Nanobody recognition of a ParE-like toxin domain

The target was a type II bacterial toxin-antitoxin system ParE-like toxin domain-containing protein.

Target sequence: MWEVRGTARVAKNLKKLQRNIREVVNKGFAVLGQSPFKGKTLKGYSGLRSLAITAPGGEYRIVYTLKPEDKVVLVILVGPREGFYEQLKLLLE

Starting nanobody, numbered sequentially along the chain: QVQLVESGGRLVQTGGSLRLSCAASGDTSSIFTMGWFRQAPGKEREFVAAIKWYLDKSYYADSVAGRFTISRDNAKNTVALQMNSLKPEDTAIYYCAASNSLNVRSGYAYWGQGTQVTVSS

Predicted structure:
Amino acid sequence: MWEVRGTARVAKNLKKLQRNIREVVNKGFAVLGQSPFKGKTLKGYSGLRSLAITAPGGEYRIVYTLKPEDKVVLVILVGPREGFYEQLKLLLE
Amino acid sequence: QVQLVESGGRLVQTGGSLRLSCAASGDTSSIFTMGWFRQAPGKEREFVAAIKWYLDKSYYADSVAGRFTISRDNAKNTVALQMNSLKPEDTAIYYCAASNSLNVRSGYAYWGQGTQVTVSS
Repeated sequence: MWEVRGTARVAKNLKKLQRNIREVVNKGFAVLGQSPFKGKTLKGYSGLRSLAITAPGGEYRIVYTLKPEDKVVLVILVGPREGFYEQLKLLLE
Repeated sequence: QVQLVESGGRLVQTGGSLRLSCAASGDTSSIFTMGWFRQAPGKEREFVAAIKWYLDKSYYADSVAGRFTISRDNAKNTVALQMNSLKPEDTAIYYCAASNSLNVRSGYAYWGQGTQVTVSS
């Protein structure tokens, strides 16, 4: 079981989501604690992975990196699939 | 850096009620979980209650379930612990704790100084 940690950006991301979406995303965090490698690696962003989250109103992504020596999943972005790469680009540049 | 300051601990009689408060200050932007722990003399620190900030979902130790209620005030970055039907075995130093982790029982990185609760017979 890996510890799942968030960032200040993720806290802001979650505040914008409706309650039912936050609950689905929370289940995604639990999945990452059990299966930290389940997300796909992100082309062009070494060390980052993305887990797809399906909700009734659309798809969301959890972007994270791993710190294997500490068994930590560090989540850096949560957002809708639409516009996802633009949000990621703005965060990392 | 997060600073946590507890308040409200005092002497109360068995069956009484008490409300503890914890104010968080500093860089609180990445706190995901806040909770309360307690430590009685000669015992290990133990989990009492926690709340997931982004879900308003509360968690309790079995020993306090039904008697204690954790709540938060989003506007003030505070959490409170309402303690009802107090027993002598609730006597302890109560600590507020905070984490950027989603685990509610462990992984807390920030701790307050503690506030003493004493429940007399």

All structures and binding outcomes were computed with a model rather than measured.

In round 1, the binder swap F32->L was predicted to reduce affinity relative to the starting design. F32, in CDR1, had rested against target G6 in a loop and V10, A11 and L14 in the adjoining helix. With leucine, the model found no reliable placement for the binder. Leucine is also hydrophobic, but probably covered this patch less well than a broad, flat ring.

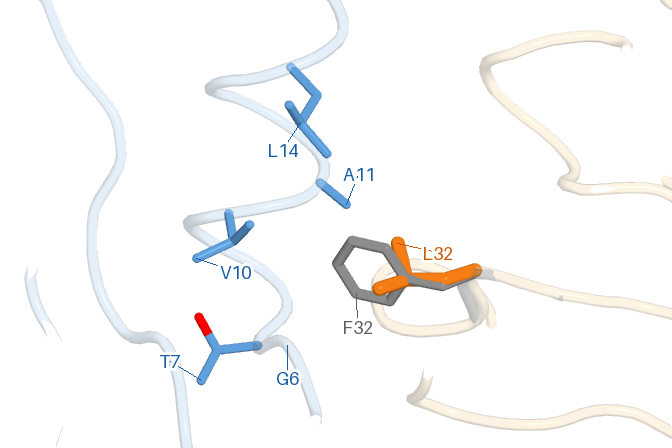
F32->L overlaid on the earlier pose near target G6, V10, A11 and L14, with the old side chain gray, the new one orange and target residues blue. Dashes in these pictures mark polar contacts in a single prediction; the text counts only contacts that most of the models share.

Round 2 paired F32->S with L102->Y, a large predicted loss for binding. L102, in CDR3, had lain against target V4 and F29 while its backbone hydrogen-bonded to that of V4 on a target strand. The variant had no dependable pose. Serine removed a large nonpolar surface and tyrosine brought a hydroxyl to a greasy site, so either could have been responsible.

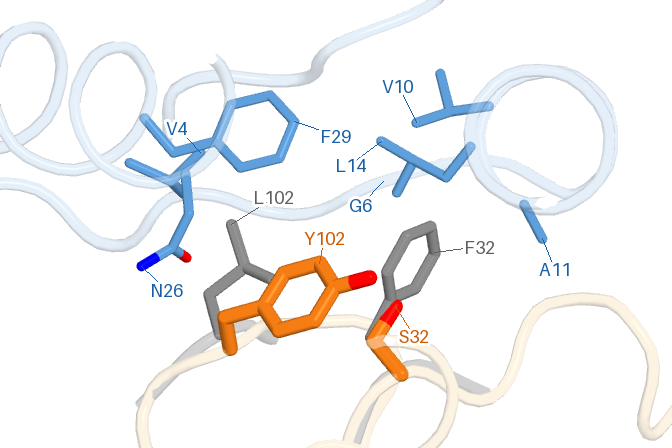
F32->S and L102->Y overlaid on the earlier pose near target V4, V10, L14 and F29.

The round 3 variant, N100->E with S101->R, was modelled as a weaker binder than the running best, still the starting design. In CDR3, N100 had touched target R5 and made a backbone hydrogen bond with G6, while S101 hydrogen-bonded to target E3. The new charges looked complementary to R5 and E3, yet no convincing complex emerged. The longer side chains may have fitted poorly where the backbones ran close together.

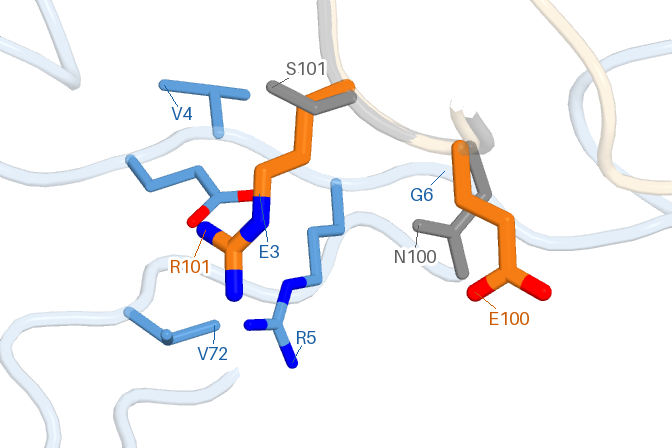
N100->E and S101->R overlaid on the earlier pose near target E3, R5 and G6.

In round 4, Y54->F with G107->K was predicted to enhance affinity, and the pair entered the running best. At CDR2 position 54, phenylalanine kept the packing against target L14, N26 and F29 and the backbone hydrogen bond to R22. It gave up the tyrosine's hydrogen bond to N26, which therefore seemed dispensable. In CDR3, K107 only grazed target E3, as glycine had, though its charge may have suited that acidic neighbor. Binder S101 lost its hydrogen bond to E3, S106 settled against E3, and N103 bonded to the backbone of target V4. Neither swap could be credited alone.

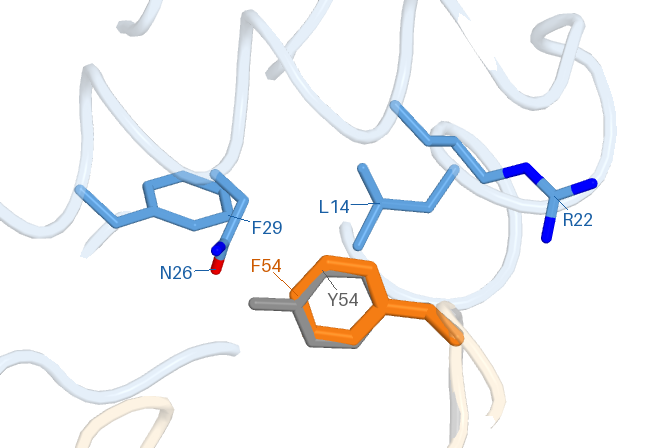
Y54->F beside target L14, R22, N26 and F29.

Round 5 tried F32->Y, which the model judged a heavy loss for binding. F32 had been covering target G6, T7, V10, A11 and L14, whereas the tyrosine variant could not be placed with confidence. The only addition was a hydroxyl, suggesting that this largely nonpolar site lacked either room or a partner for it.

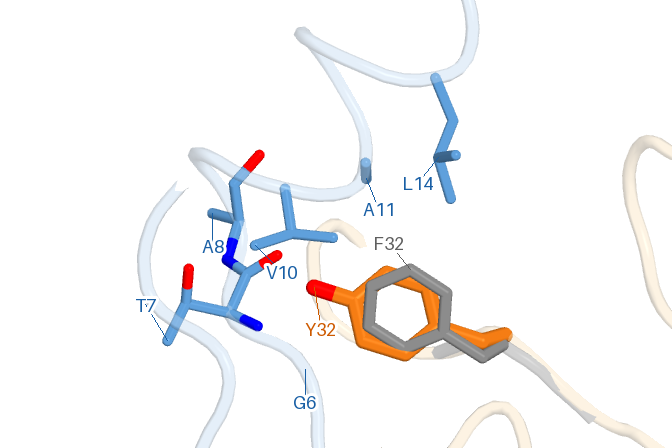
F32->Y overlaid on the earlier pose near target G6, T7, V10, A11 and L14.

The round 6 variant, D56->I with S101->T, was expected to bind far more weakly than the running best. D56, in CDR2, had just reached target R19, while S101 lay against target E3 and hydrogen-bonded to the V4 backbone. No reliable pose remained. Isoleucine removed a charge near an arginine, and threonine's extra methyl may have crowded the strand, but the two effects could not be separated.

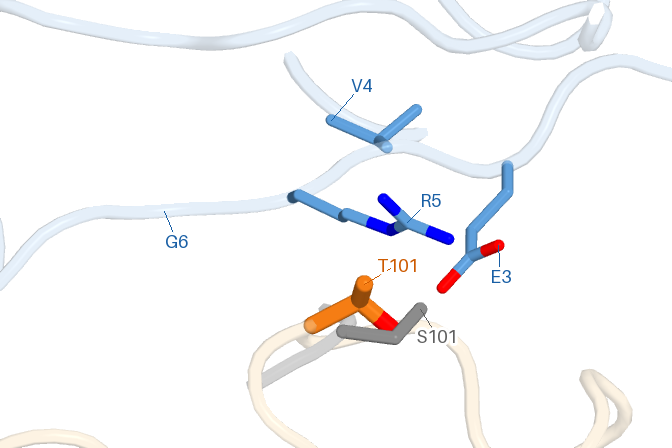
S101->T overlaid on the earlier pose near target E3, V4 and R5.

In round 7, K52->I was predicted to reduce affinity sharply. K52, in CDR2, had hydrogen-bonded to N26 on a target helix. Isoleucine has no side-chain donor, and the modelled complex became uncertain, so this single polar contact appeared to matter.

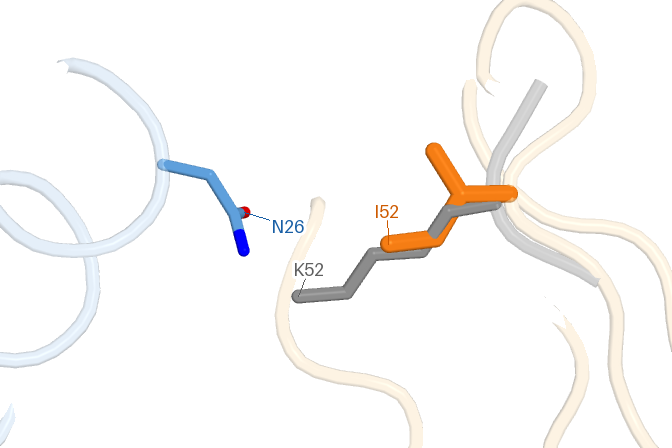
K52->I overlaid on the earlier pose near target N26.

Round 8 tested L102->F, which left predicted binding about unchanged and was not retained. The ring preserved the backbone pairing with target V4 and the packing on V4 and F29, and also reached R5, G6 and V75. Binder S101 and S106 gained hydrogen bonds to target E3, while N103 lost its bond to V4. The site apparently had room for a ring, but wider contact brought no clear advantage.

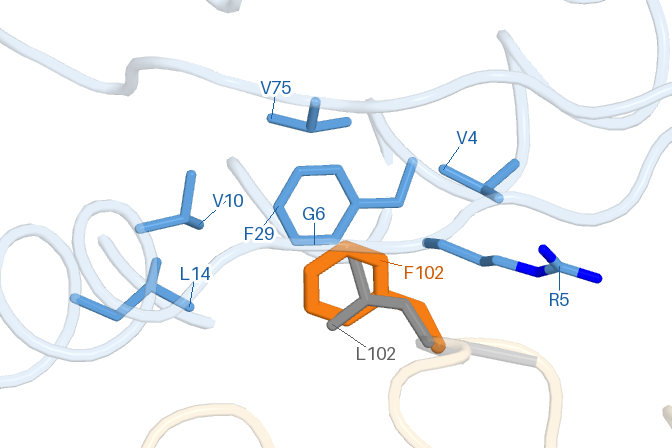
L102->F among target V4, R5, G6, F29 and V75.

The K52->H variant of round 9 was modelled as a much weaker binder than the running best. Lysine's hydrogen bond to target N26 gave way to a complex with no trustworthy pose. Histidine can donate hydrogen bonds, but is shorter, stiffer and mostly uncharged. Together with the isoleucine result, this suggested a need for lysine's reach or charge.

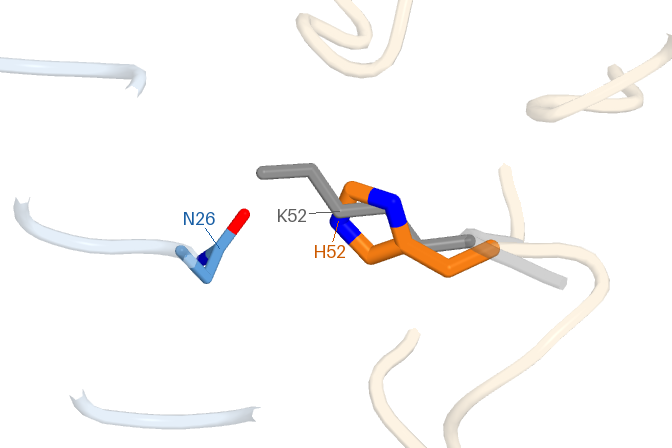
K52->H overlaid on the earlier pose near target N26.

In round 10, N100->H was predicted to enhance affinity and joined the running best. Histidine made the same backbone hydrogen bond with target G6 as asparagine had. Next door, binder S101 exchanged its bond to the target V4 backbone for one to E3. With no new side-chain contact at position 100, the reason for the gain was unclear.

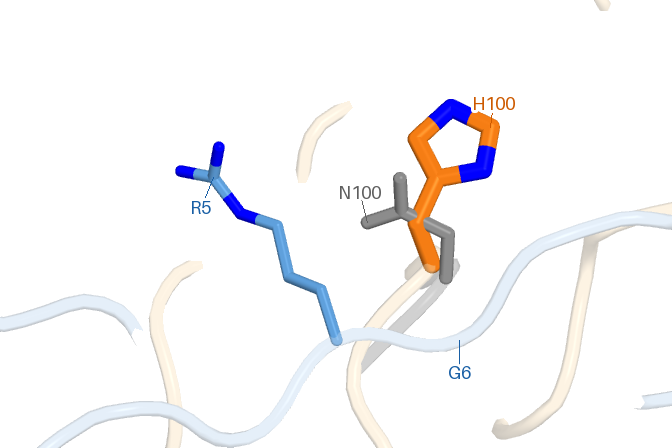
N100->H beside target R5 and G6.

Round 11 combined S30->V with F32->M, a large computed loss for binding. In CDR1, S30 had rested on target T7 and A8, but valine held no lasting contact. Methionine kept target G6, T7 and A11 while losing V10 and L14, and binder S101 switched back from E3 to V4. The uncovered hydrophobic residues offered a plausible explanation, although valine may have contributed.

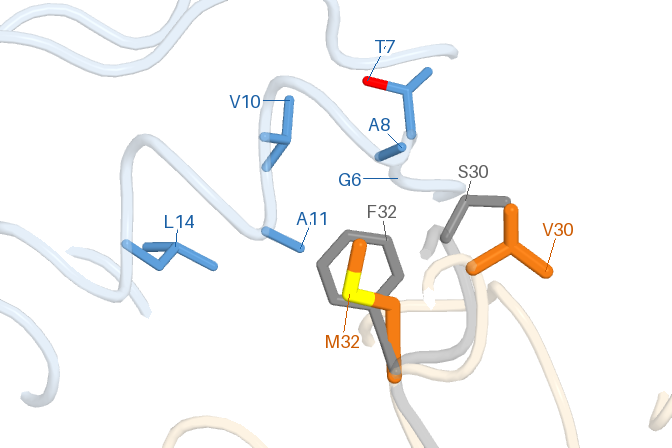
S30->V and F32->M near target T7, A8, V10, A11 and L14.

The round 12 variant, S29->D with S99->R, was predicted to be far weaker than the running best. Binder S29 in CDR1 had skimmed target A8 and A11, and S99 in CDR3 had skimmed target E3. The nanobody now adopted a different pose, with D29 forming salt bridges to target R5 and K67 and touching L74, and R99 brushing target E93. The new ion pairs apparently did not make up for leaving the original arrangement.

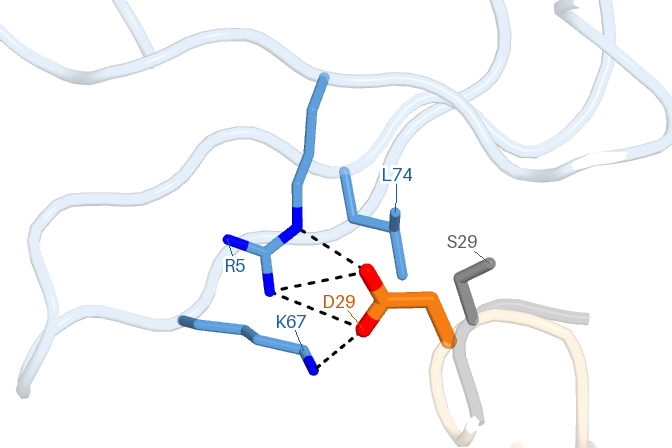
S29->D near target R5, K67 and L74, with the old binder overlaid on the new pose.

In round 13, D56->E was predicted to reduce affinity. Aspartate's marginal contact with target R19 disappeared, and glutamate found no steady partner. Since the charge was unchanged, the shorter side chain may have better suited the local geometry, though so faint a contact explained little.

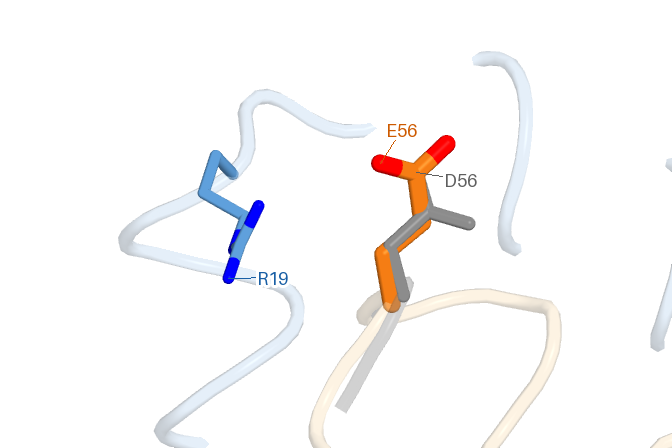
D56->E near target R19.

Round 14 brought W53->L together with L102->F, a predicted gain for binding, and both passed into the running best. Neither residue at CDR2 position 53 steadily touched the target. F102 kept the backbone pairing with target V4 and extended the packing from V4 and F29 to R5, G6, V10 and V75. Binder S101 traded E3 for the V4 backbone, N103 lost its bond to V4, and S30 let go of target A8. Fuller packing may have helped, but L102->F had been neutral in round 8, so the gain may have depended on L53 or on the H100 acquired since.

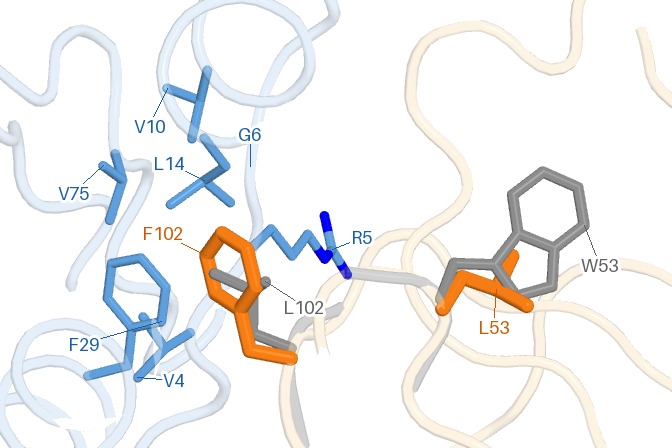
W53->L and L102->F, shown with target V4, R5, G6, V10, F29 and V75.

The F102->Y variant of round 15 was modelled as a far weaker binder than the running best. Tyrosine held the backbone pairing and still touched target V4, R5 and F29, but lost G6, V10 and V75. Binder N103 regained its bond to V4. The hydroxyl probably kept the ring from seating fully in this nonpolar site.

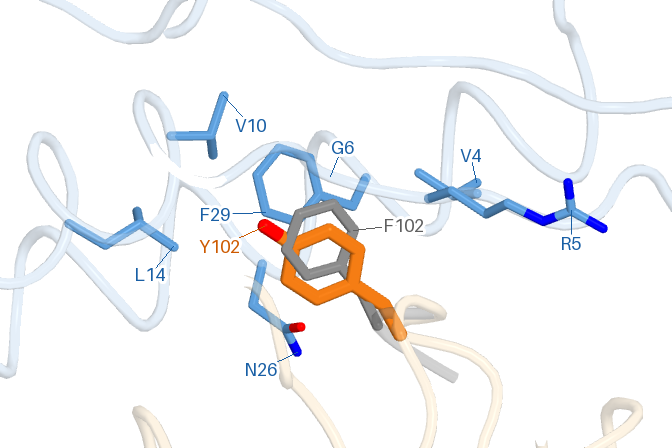
F102->Y among target V4, R5, G6, V10 and F29.

In round 16, S30->E with F102->Q was predicted to reduce affinity greatly. S30 had touched target T7, and F102 had spanned target V4, V10, F29 and V75, but the variant had no credible pose. A polar amide was probably a poor replacement for the ring, although the new charge at position 30 may have shared the blame.

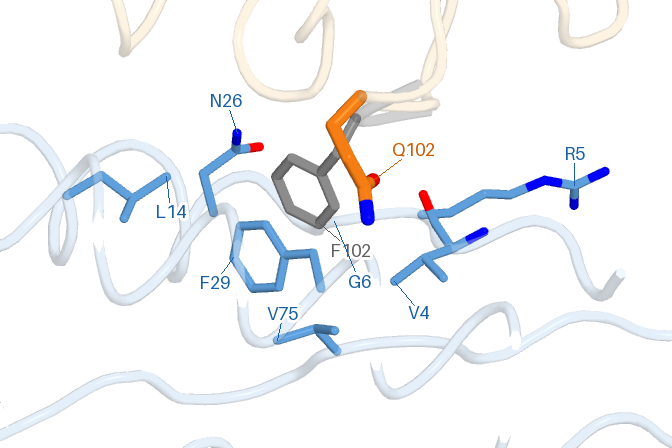
F102->Q overlaid on the earlier pose near target V4, F29 and V75.

Round 17 tried F32->I, a loss for binding by the model's account. Isoleucine touched only target G6, abandoning T7, V10, A11 and L14. Binder S30 shifted from target T7 to A8, F102 lost V75, F54 gained packing on R22, and S101 bonded to E3. As with leucine, hydrophobicity seemed insufficient without the ring's shape and reach.

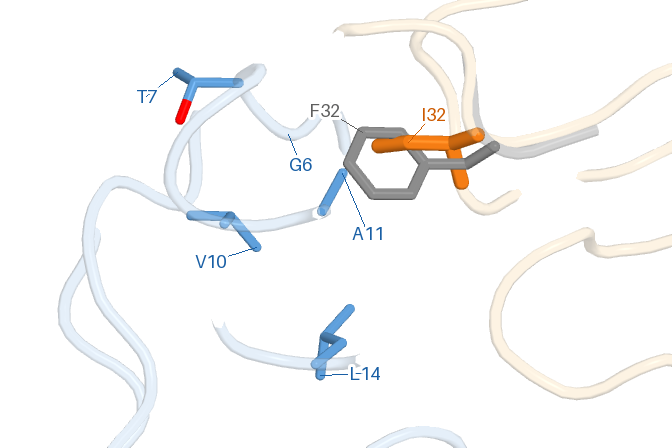
F32->I near target G6, T7, V10, A11 and L14.

The N103->G variant of round 18 was predicted to be a stronger binder and became the running best. Neither residue at this CDR3 position made a lasting target contact, though binder S101 moved its hydrogen bond from the target V4 backbone to E3. Glycine may have eased the loop's conformation beside F102, but the contacts did not establish a cause.

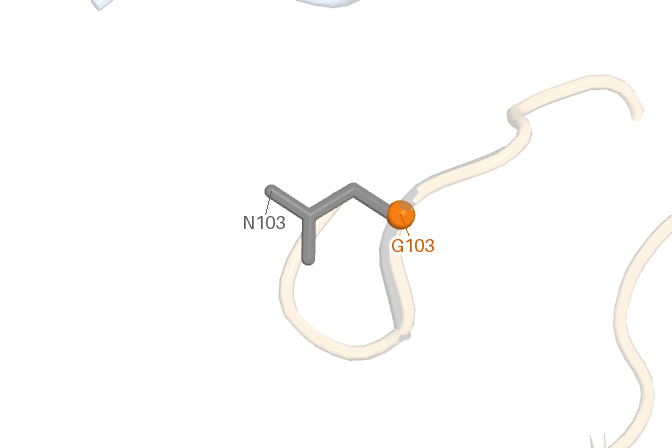
N103->G, with no target residue close enough to be drawn.

In round 19, S29->M with D56->L was predicted to reduce affinity severely. Methionine brushed target A8 and A11, as serine had, and also K12, while leucine remained at the fringe of target R19. These faint contacts did not explain the loss, though both swaps put greasy side chains where they found little to pack against.

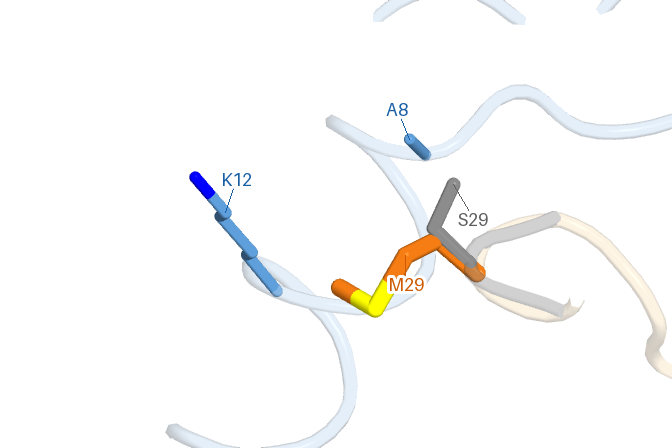
S29->M near target A8 and K12.

The best design overall was that of round 18, carrying W53->L, Y54->F, N100->H, L102->F, N103->G and G107->K. It had a confidently modelled interface and was predicted to bind far better than the starting nanobody.

Final sequence: QVQLVESGGRLVQTGGSLRLSCAASGDTSSIFTMGWFRQAPGKEREFVAAIKLFLDKSYYADSVAGRFTISRDNAKNTVALQMNSLKPEDTAIYYCAASHSFGVRSKYAYWGQGTQVTVSS

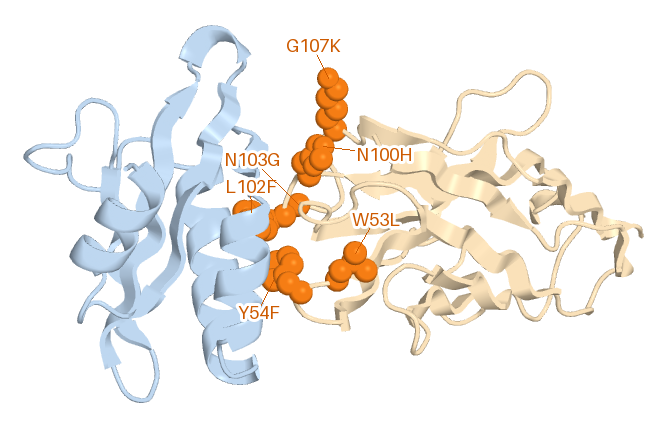
The final complex, with the target pale blue, the binder pale orange and the side chains that differ from the start as orange spheres.

For this target, the predictions favored three phenylalanines on a largely nonpolar surface: binder F32 over target V10, A11 and L14, F54 against L14, N26 and F29, and F102 among V4, V10, F29 and V75. Position 32 was the strictest, with every replacement faring worse. Position 102 also accepted leucine, and position 54 tyrosine. Binder L55, never varied, added packing on target R22, E23 and N26 and a backbone bond to R19.

Around this core, the predictions favored lysine at binder position 52 for target N26, backbone pairing of H100 and F102 with target G6 and V4, and a small serine at 101 beside target E3. They also favored glycine at 103 and aspartate at 56, for less evident reasons, and keeping the serines at 29 and 30, although those were changed only in paired swaps. The things to avoid were tyrosine at 32 or 102, aliphatic substitutes for F32, shorter residues in place of K52, and reliance on apparent charge matches at the expense of the existing fit.